The target is a MoaD/ThiS family protein from Nocardia, possibly a single domain of it, and the binder is an antibody Fv.

Target sequence: MHTVILPAALRVHADGIPKVQCPGSTLDDVISHLTRQYPGIGSRIISADNTIRRFVNIYVDDEDVRSLNGMSTPLQEGATIIILSAVAGG

Starting design: VH: QVQLQQSGSEMARPGASVKLPCKASGDDLDDSYFHWVKQRHGHGPEWIGNIYYSTDTTNYAEKFKNKVTLTVDRSSRTVYMHLSRLTSEDSAVYYCTRVSLFDDDDYWGQGTSLTVSS VL: DILMTQTPLSLPVSLGDQASISCRSSQNLQDSNGNNLLEWYLQRPGQSPKLLIYKASIRLSGVPDRFSGSGSGTDFTLKISRVEAEDLGIYYCFQGLQYPYTFGGGTKLEIK

The site includes a loop bearing Arg53, Arg54 and Phe55, the helical residues Ala9, Leu10, Arg44 and Arg66, strands carrying Val56 and Ser85, and the tail from Ala86 to Gly90. Numbering is sequential along each chain, with no antibody scheme applied. All structures and binding effects here are model predictions, and experiments might show something different.

## Trial 1

How do heavy-chain Y52F+D105P and light-chain N35H+G96S affect the predicted favourability of binding? It goes down relative to the starting design.

Originally, heavy-chain Tyr52 has no steady contact and Asp105 grazes target Arg54, while light-chain Asn35 brushes target Asn57 and Asp64, and Gly96 brushes Ala88. The variant cannot be placed reliably, and these faint contacts do not explain why.

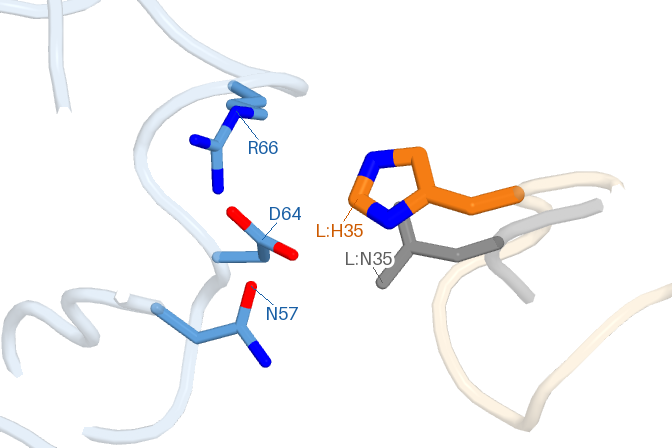
Light-chain N35H with target Asn57, Asp64 and Arg66, showing the old side chain in gray, the new one in orange and target residues in blue. Dashes in these pictures mark polar contacts in a single prediction; the text follows the consensus of the predictions, so the two can differ.

## Trial 2

Is the variant with heavy-chain D104W and light-chain Y101N predicted to bind more strongly? No, it appears to bind far more weakly.

Asp104, in CDR-H3, forms a salt bridge with target Arg53 and hydrogen-bonds with Arg54. Tyr101, in CDR-L3, lies against target Ala88 and hydrogen-bonds to its backbone. Tryptophan removes the charge and asparagine removes the ring, so either could explain why no dependable pose emerges.

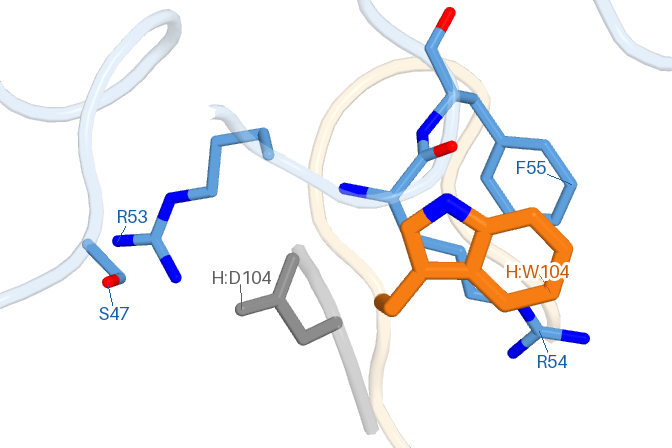
Heavy-chain D104W, laid onto the earlier design's pose, with target Ser47, Arg53, Arg54 and Phe55.

## Trial 3

Does light-chain G96L weaken predicted binding? No, it strengthens it, and this variant becomes the current lead.

Gly96, in CDR-L3, only skims target Ala88, whereas leucine reaches target Phe55. Light-chain Tyr101 also gains contact with target Val87. Covering an aromatic ring with a hydrophobic side chain probably supplies the benefit.

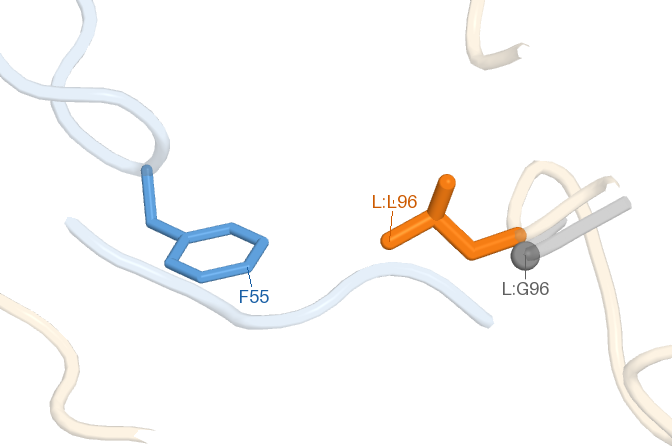
Light-chain G96L with target Phe55.

## Trial 4

Does light-chain K55W+Y99S make a better or a worse binder? A much worse one, by prediction.

Lys55, in CDR-L2, sits near the like charge of target Arg66, and Tyr99, in CDR-L3, rests on target Gly89. The variant has no trustworthy pose. Tryptophan's bulk or the loss of the tyrosine ring may outweigh any relief from repulsion.

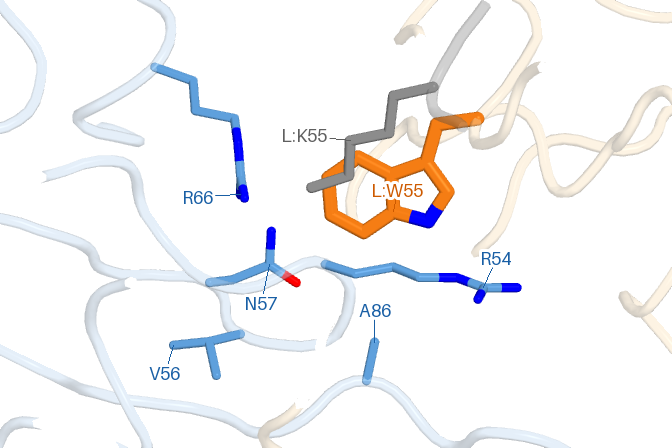
Light-chain K55W with target Arg54, Val56, Asn57, Arg66 and Ala86.

## Trial 5

Should heavy-chain D104Y with light-chain L37M be a priority to make? No, predicted binding falls sharply.

Leu37, in CDR-L1, has only a glancing contact with target Ala88, while Asp104 engages both Arg53 and Arg54. The model finds no settled arrangement. Losing the aspartate is the likelier cause, though the two replacements are not separated.

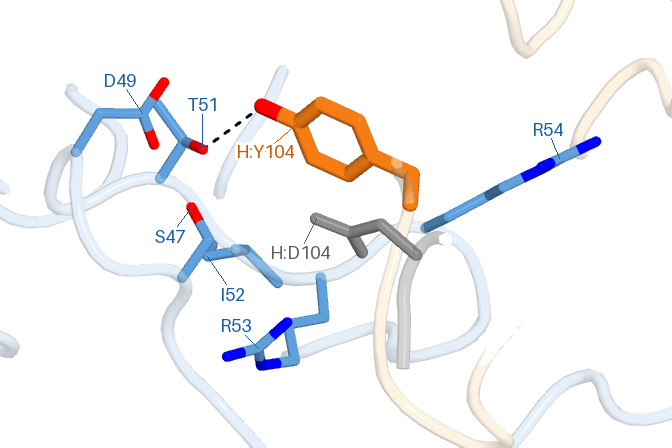
Heavy-chain D104Y with target Ser47, Thr51, Arg53 and Arg54.

## Trial 6

Is predicted binding better after heavy-chain Y52W and light-chain Y54D, or not? It is far worse.

Tyr52, in CDR-H2, just reaches target Ala9, and the light-chain framework residue Tyr54 lies against target Arg54. The variant's placement is uncertain. An acid might seem to suit arginine, but it gives up the broad face of a ring, and the larger tryptophan could also be responsible.

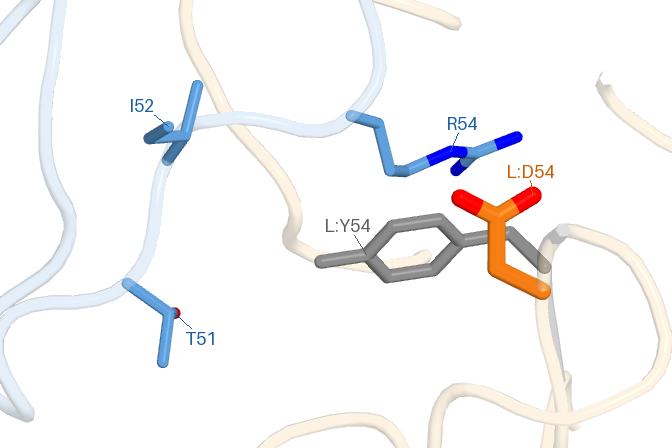
Light-chain Y54D with target Thr51, Ile52 and Arg54.

## Trial 7

What do heavy-chain D103Q+D104Q and light-chain N35Y+Y99H do to the computed favourability of binding? It drops steeply.

In the current lead, Asp103 skirts target Arg53 to Phe55 and Asp104 holds the salt bridge to Arg53. Asn35 grazes target Asn57, Asp64 and Arg66, and Tyr99 covers Gly89. No credible pose survives, plausibly because two acids facing an arginine-rich loop become neutral, although the light-chain changes may contribute.

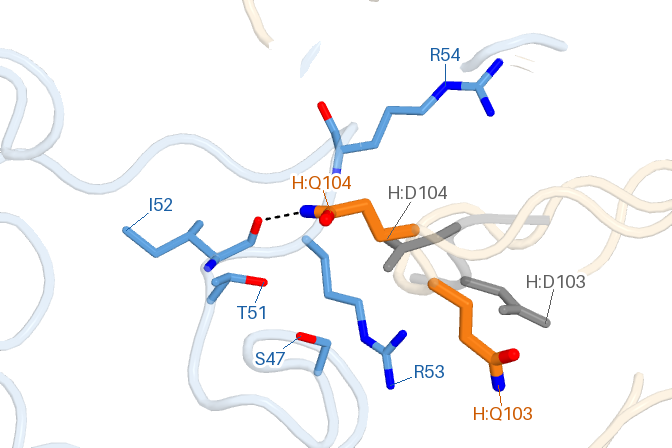
Heavy-chain D103Q+D104Q with target Ser47, Arg53 and Arg54.

## Trial 8

Is the heavy-chain F102H variant predicted to bind more strongly? No, it appears much weaker.

Phe102, in CDR-H3, nestles among target Ala9, Leu10, Arg44, Val56 and Ser85. With histidine, the complex is no longer modelled reliably. This lone replacement suggests that a smaller, more polar ring poorly suits the largely nonpolar pocket.

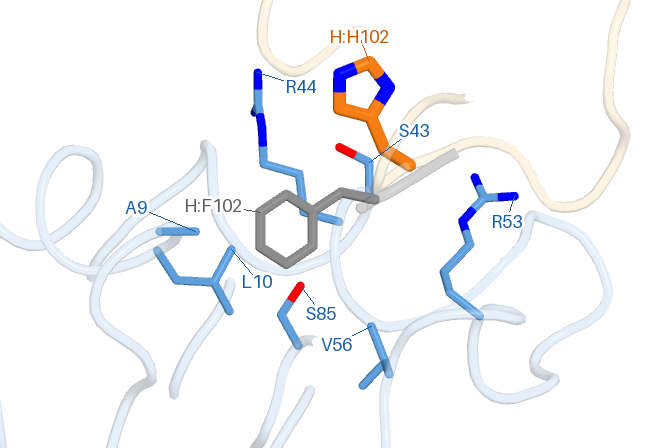
Heavy-chain F102H with target Ala9, Leu10, Arg44, Val56 and Ser85.

## Trial 9

Does heavy-chain F102I+D104P weaken predicted binding? Yes, greatly.

Isoleucine stays hydrophobic but lacks the flat ring that Phe102 sets into the pocket. Proline has neither the charge nor the backbone NH of Asp104, which limits its options with target Arg53 and Arg54. No clear pose results, and either loss could be enough.

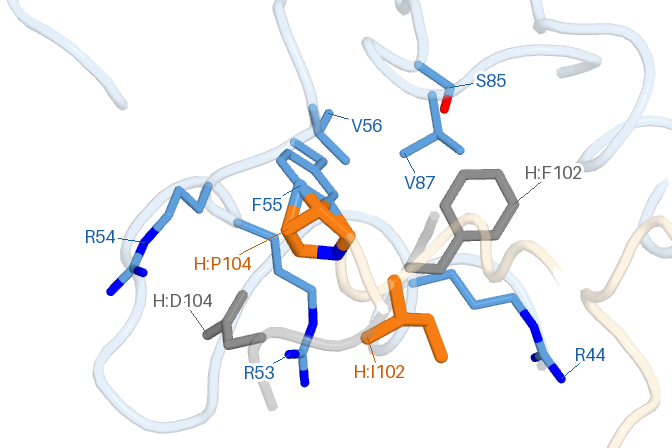
Heavy-chain F102I+D104P with target Arg44, Arg53, Arg54, Val56 and Ser85.

## Trial 10

Do heavy-chain F102W and light-chain L97F make a better or a worse binder? A better one, as modelled, and both pass into the current lead.

Trp102 keeps the pocket contacts of phenylalanine, and its backbone hydrogen-bonds to target Arg53. In CDR-L3, Leu97 only brushes target Ala88 and Gly89, while Phe97 makes a main-chain hydrogen bond with Gly89. Heavy-chain Asp106 also pairs with target Arg54, and light-chain Leu37 settles against Ala88. The larger ring may fill the pocket better, but neither replacement can be credited alone.

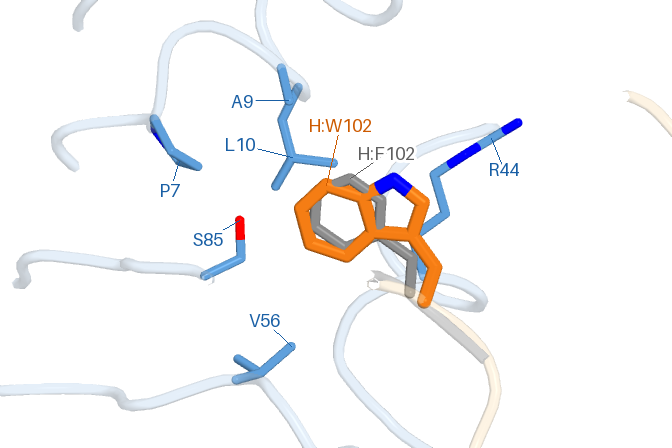
Heavy-chain F102W with target Pro7, Ala9, Leu10, Arg44, Val56 and Ser85.

## Trial 11

Do heavy-chain S100R+D103Q+D106N and light-chain L96V deserve priority? No, expected binding falls a long way.

Positions 100 and 103 touch the target only lightly, before and after. Asn106 loses the aspartate's salt bridge to target Arg54, and Val96 meets target Gly89 in place of Phe55. Heavy-chain Tyr33 shifts from target Val87 to Ala88, and light-chain Leu37 and Leu51 lose their packing. Making CDR-H3 more positive beside the target's arginines may unsettle the interface.

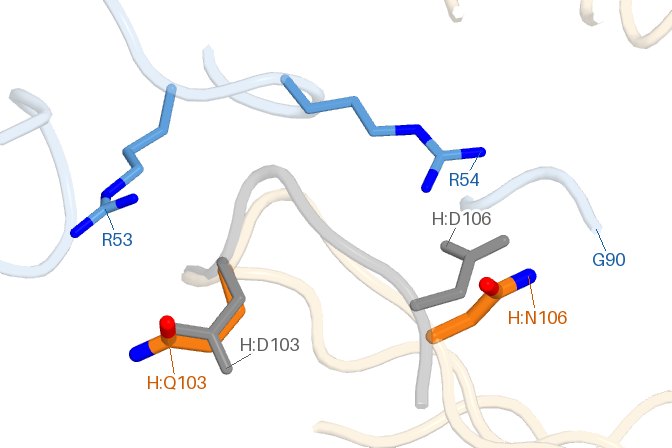
Heavy-chain D103Q+D106N with target Arg53, Arg54 and Gly90.

## Trial 12

Is computed binding better after heavy-chain S100N+D105Y and light-chain L37Q+F97V, or not? It is better, and the current lead takes all four.

Heavy-chain positions 100 and 105 still just graze target Phe55 and Arg54, respectively. Gln37 touches Ala88 less than leucine does, and Val97 keeps the main-chain bond to Gly89, which evidently needs no ring. The Asp106 salt bridge, the Trp102 backbone bond and the Leu96 packing on Phe55 all lapse, so the contacts do not account for the gain.

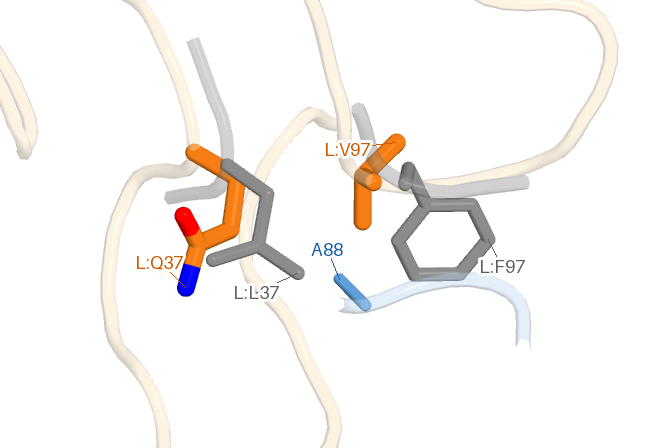
Light-chain L37Q+F97V with target Ala88.

## Trial 13

How does heavy-chain D104E affect the predicted favourability of binding? It goes down markedly.

Glutamate keeps the charge and adds only a methylene group, yet the variant has no convincing pose. The salt bridge to target Arg53 and the hydrogen bonds with Arg54 seem to depend on aspartate's shorter reach.

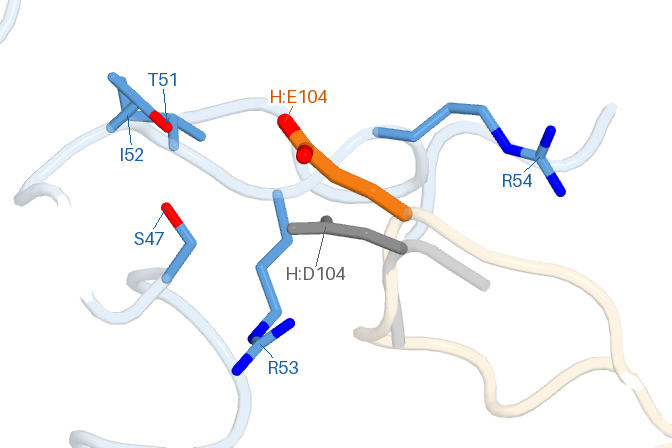
Heavy-chain D104E with target Ser47, Arg53 and Arg54.

## Trial 14

Is the variant with heavy-chain V99Y+L101M+W102F and light-chain Y99R predicted to bind more strongly? No, far more weakly.

In the current lead, heavy-chain Val99 lies against target Phe55, Leu101 skims Val87 and its neighbours, and Trp102 fills the pocket, while light-chain Tyr99 rests on Gly89. The variant cannot be positioned with confidence. Phenylalanine is tolerated at 102 in earlier designs, so crowding at heavy-chain 99 or the lost light-chain ring may matter more.

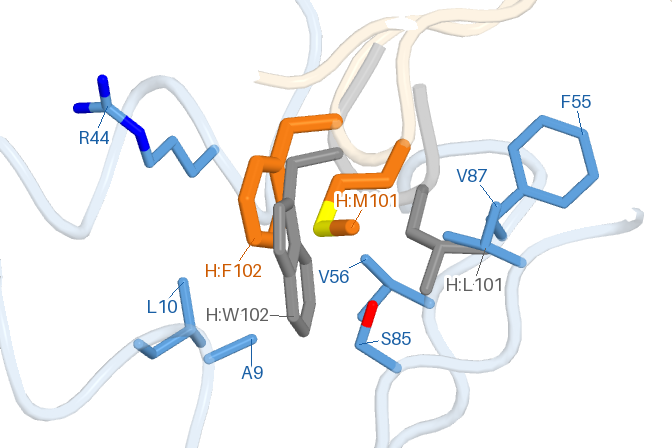
Heavy-chain L101M+W102F with target Ala9, Leu10, Arg44, Phe55, Ser85 and Val87.

## Trial 15

Does heavy-chain D104N weaken predicted binding? Yes, by a wide margin.

Asparagine preserves the packing against both target arginines and the hydrogen bonds with Arg54, but loses the salt bridge to Arg53. Trp102 regains its backbone bond, while light-chain Tyr99 leaves target Gly89 and Tyr101 loses its bond to Ala88. Together with D104E, this implies that the position needs both aspartate's size and its charge.

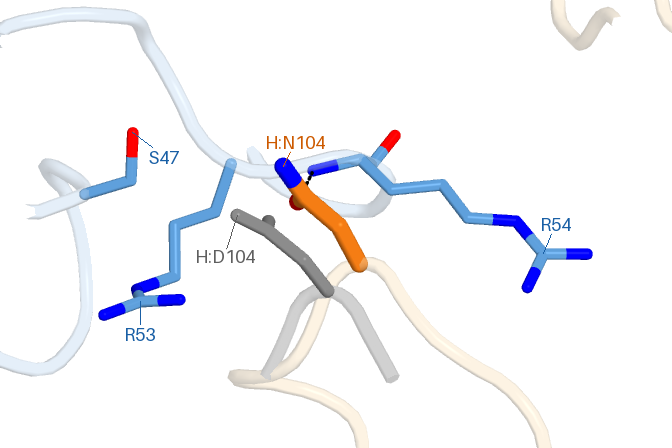
Heavy-chain D104N with target Ser47, Arg53 and Arg54.

## Trial 16

Does light-chain N35T+Y99K make a better or a worse binder? The prediction is a far worse one.

Thr35 retains only a faint contact with target Asp64, and Lys99 trades the ring's packing on Gly89 for a hydrogen bond to the Gly90 backbone. Heavy-chain Tyr33, His35 and Asn50 gain contacts with the tail, but light-chain Tyr101 loses its bond to Ala88 and heavy-chain Asp28 its salt bridge to Arg44. The rearranged tail contacts apparently fail to compensate.

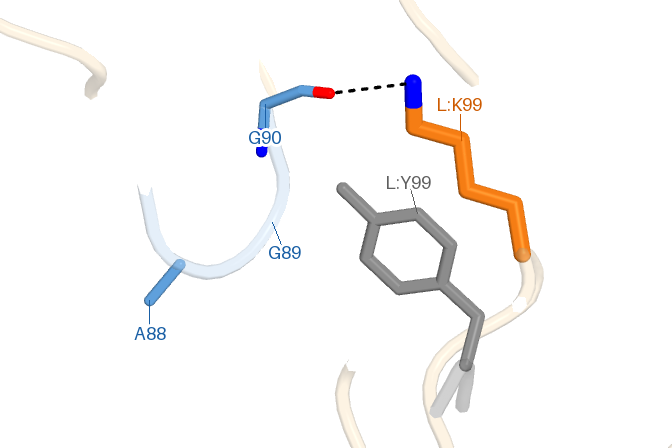
Light-chain Y99K with target Ala88, Gly89 and Gly90.

## Trial 17

Should heavy-chain D31N+T55D be prioritized? Yes, predicted binding rises, and the pair joins the current lead.

Position 31, in CDR-H1, grazes target Ala9 before and after, and position 55, in CDR-H2, makes no steady contact in either form. Trp102, however, now also reaches target Ile45 and Leu84, while heavy-chain Asp28 loses its salt bridge to Arg44. The benefit may be indirect, through better seating of the tryptophan.

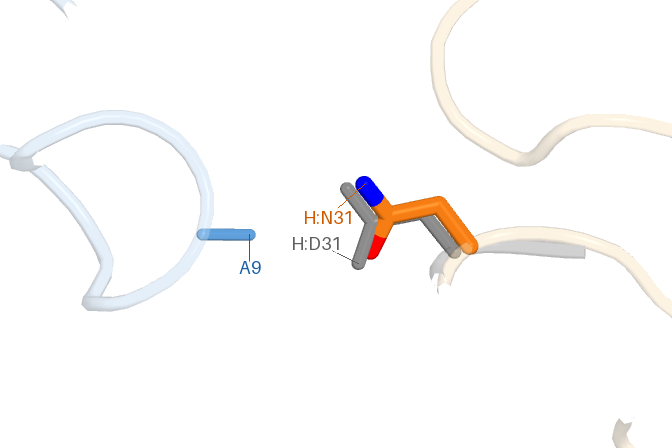
Heavy-chain D31N with target Ala9.

## Trial 18

Is modelled binding better after heavy-chain Y33R and light-chain N35D, or not? It is much worse.

Arg33, in CDR-H1, keeps tyrosine's contact with target Val87 and adds packing and a hydrogen bond at Ala88. Asp35, though, puts a negative charge near target Asp64, which asparagine only brushes. Despite small gains elsewhere, Trp102 loses touch with Pro7, Ile45 and Leu84. Repulsion and a less complete pocket fit are both plausible causes.

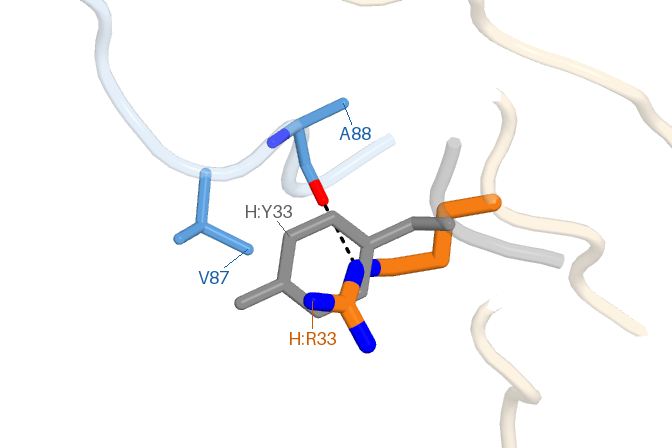
Heavy-chain Y33R with target Val87 and Ala88.

## What the target wants

The best design comes from trial 17 and is predicted to bind far better than the start, with a confidently modelled interface. It carries heavy-chain D31N+T55D+S100N+F102W+D105Y and light-chain L37Q+G96L+L97V.

Final design: VH: QVQLQQSGSEMARPGASVKLPCKASGDDLDNSYFHWVKQRHGHGPEWIGNIYYSDDTTNYAEKFKNKVTLTVDRSSRTVYMHLSRLTSEDSAVYYCTRVNLWDDYDYWGQGTSLTVSS VL: DILMTQTPLSLPVSLGDQASISCRSSQNLQDSNGNNQLEWYLQRPGQSPKLLIYKASIRLSGVPDRFSGSGSGTDFTLKISRVEAEDLGIYYCFQLVQYPYTFGGGTKLEIK

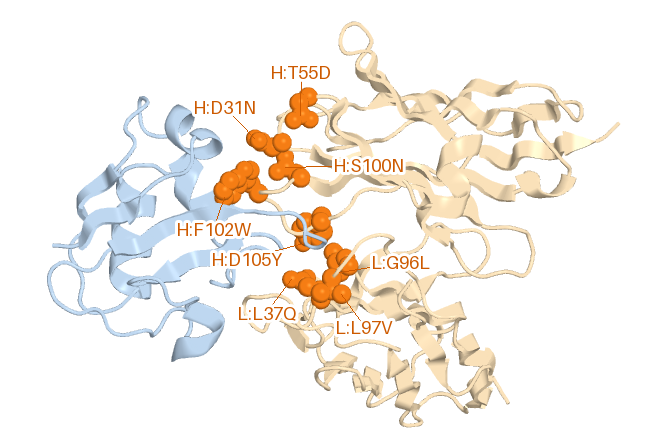
The final complex, with the target in pale blue, the binder in pale orange and side chains that differ from the start as orange spheres.

The predictions favor a large, hydrophobic aromatic residue at heavy-chain 102, with tryptophan in the best design, for the pocket around target Ala9, Leu10 and Val56. They favor aspartate at heavy-chain 104, facing Arg53 and Arg54. In the final model, heavy-chain Asp103 and light-chain Glu39 also pair with these arginines, and light-chain Tyr54 lies against Arg54.

Hydrophobic side chains suit target Phe55, which heavy-chain Val99 covers. Light-chain Leu96 helps when introduced, although its contact there does not persist. Along the tail, the predictions favor keeping heavy-chain Tyr33 and Leu101 and light-chain Tyr99 and Tyr101, though none is tested alone.

The clearest things to avoid are histidine at heavy-chain 102 and even conservative replacements of Asp104. Evidence from combined replacements also argues against making CDR-H3 more positive, removing the interface tyrosines or placing an acid beside target Asp64.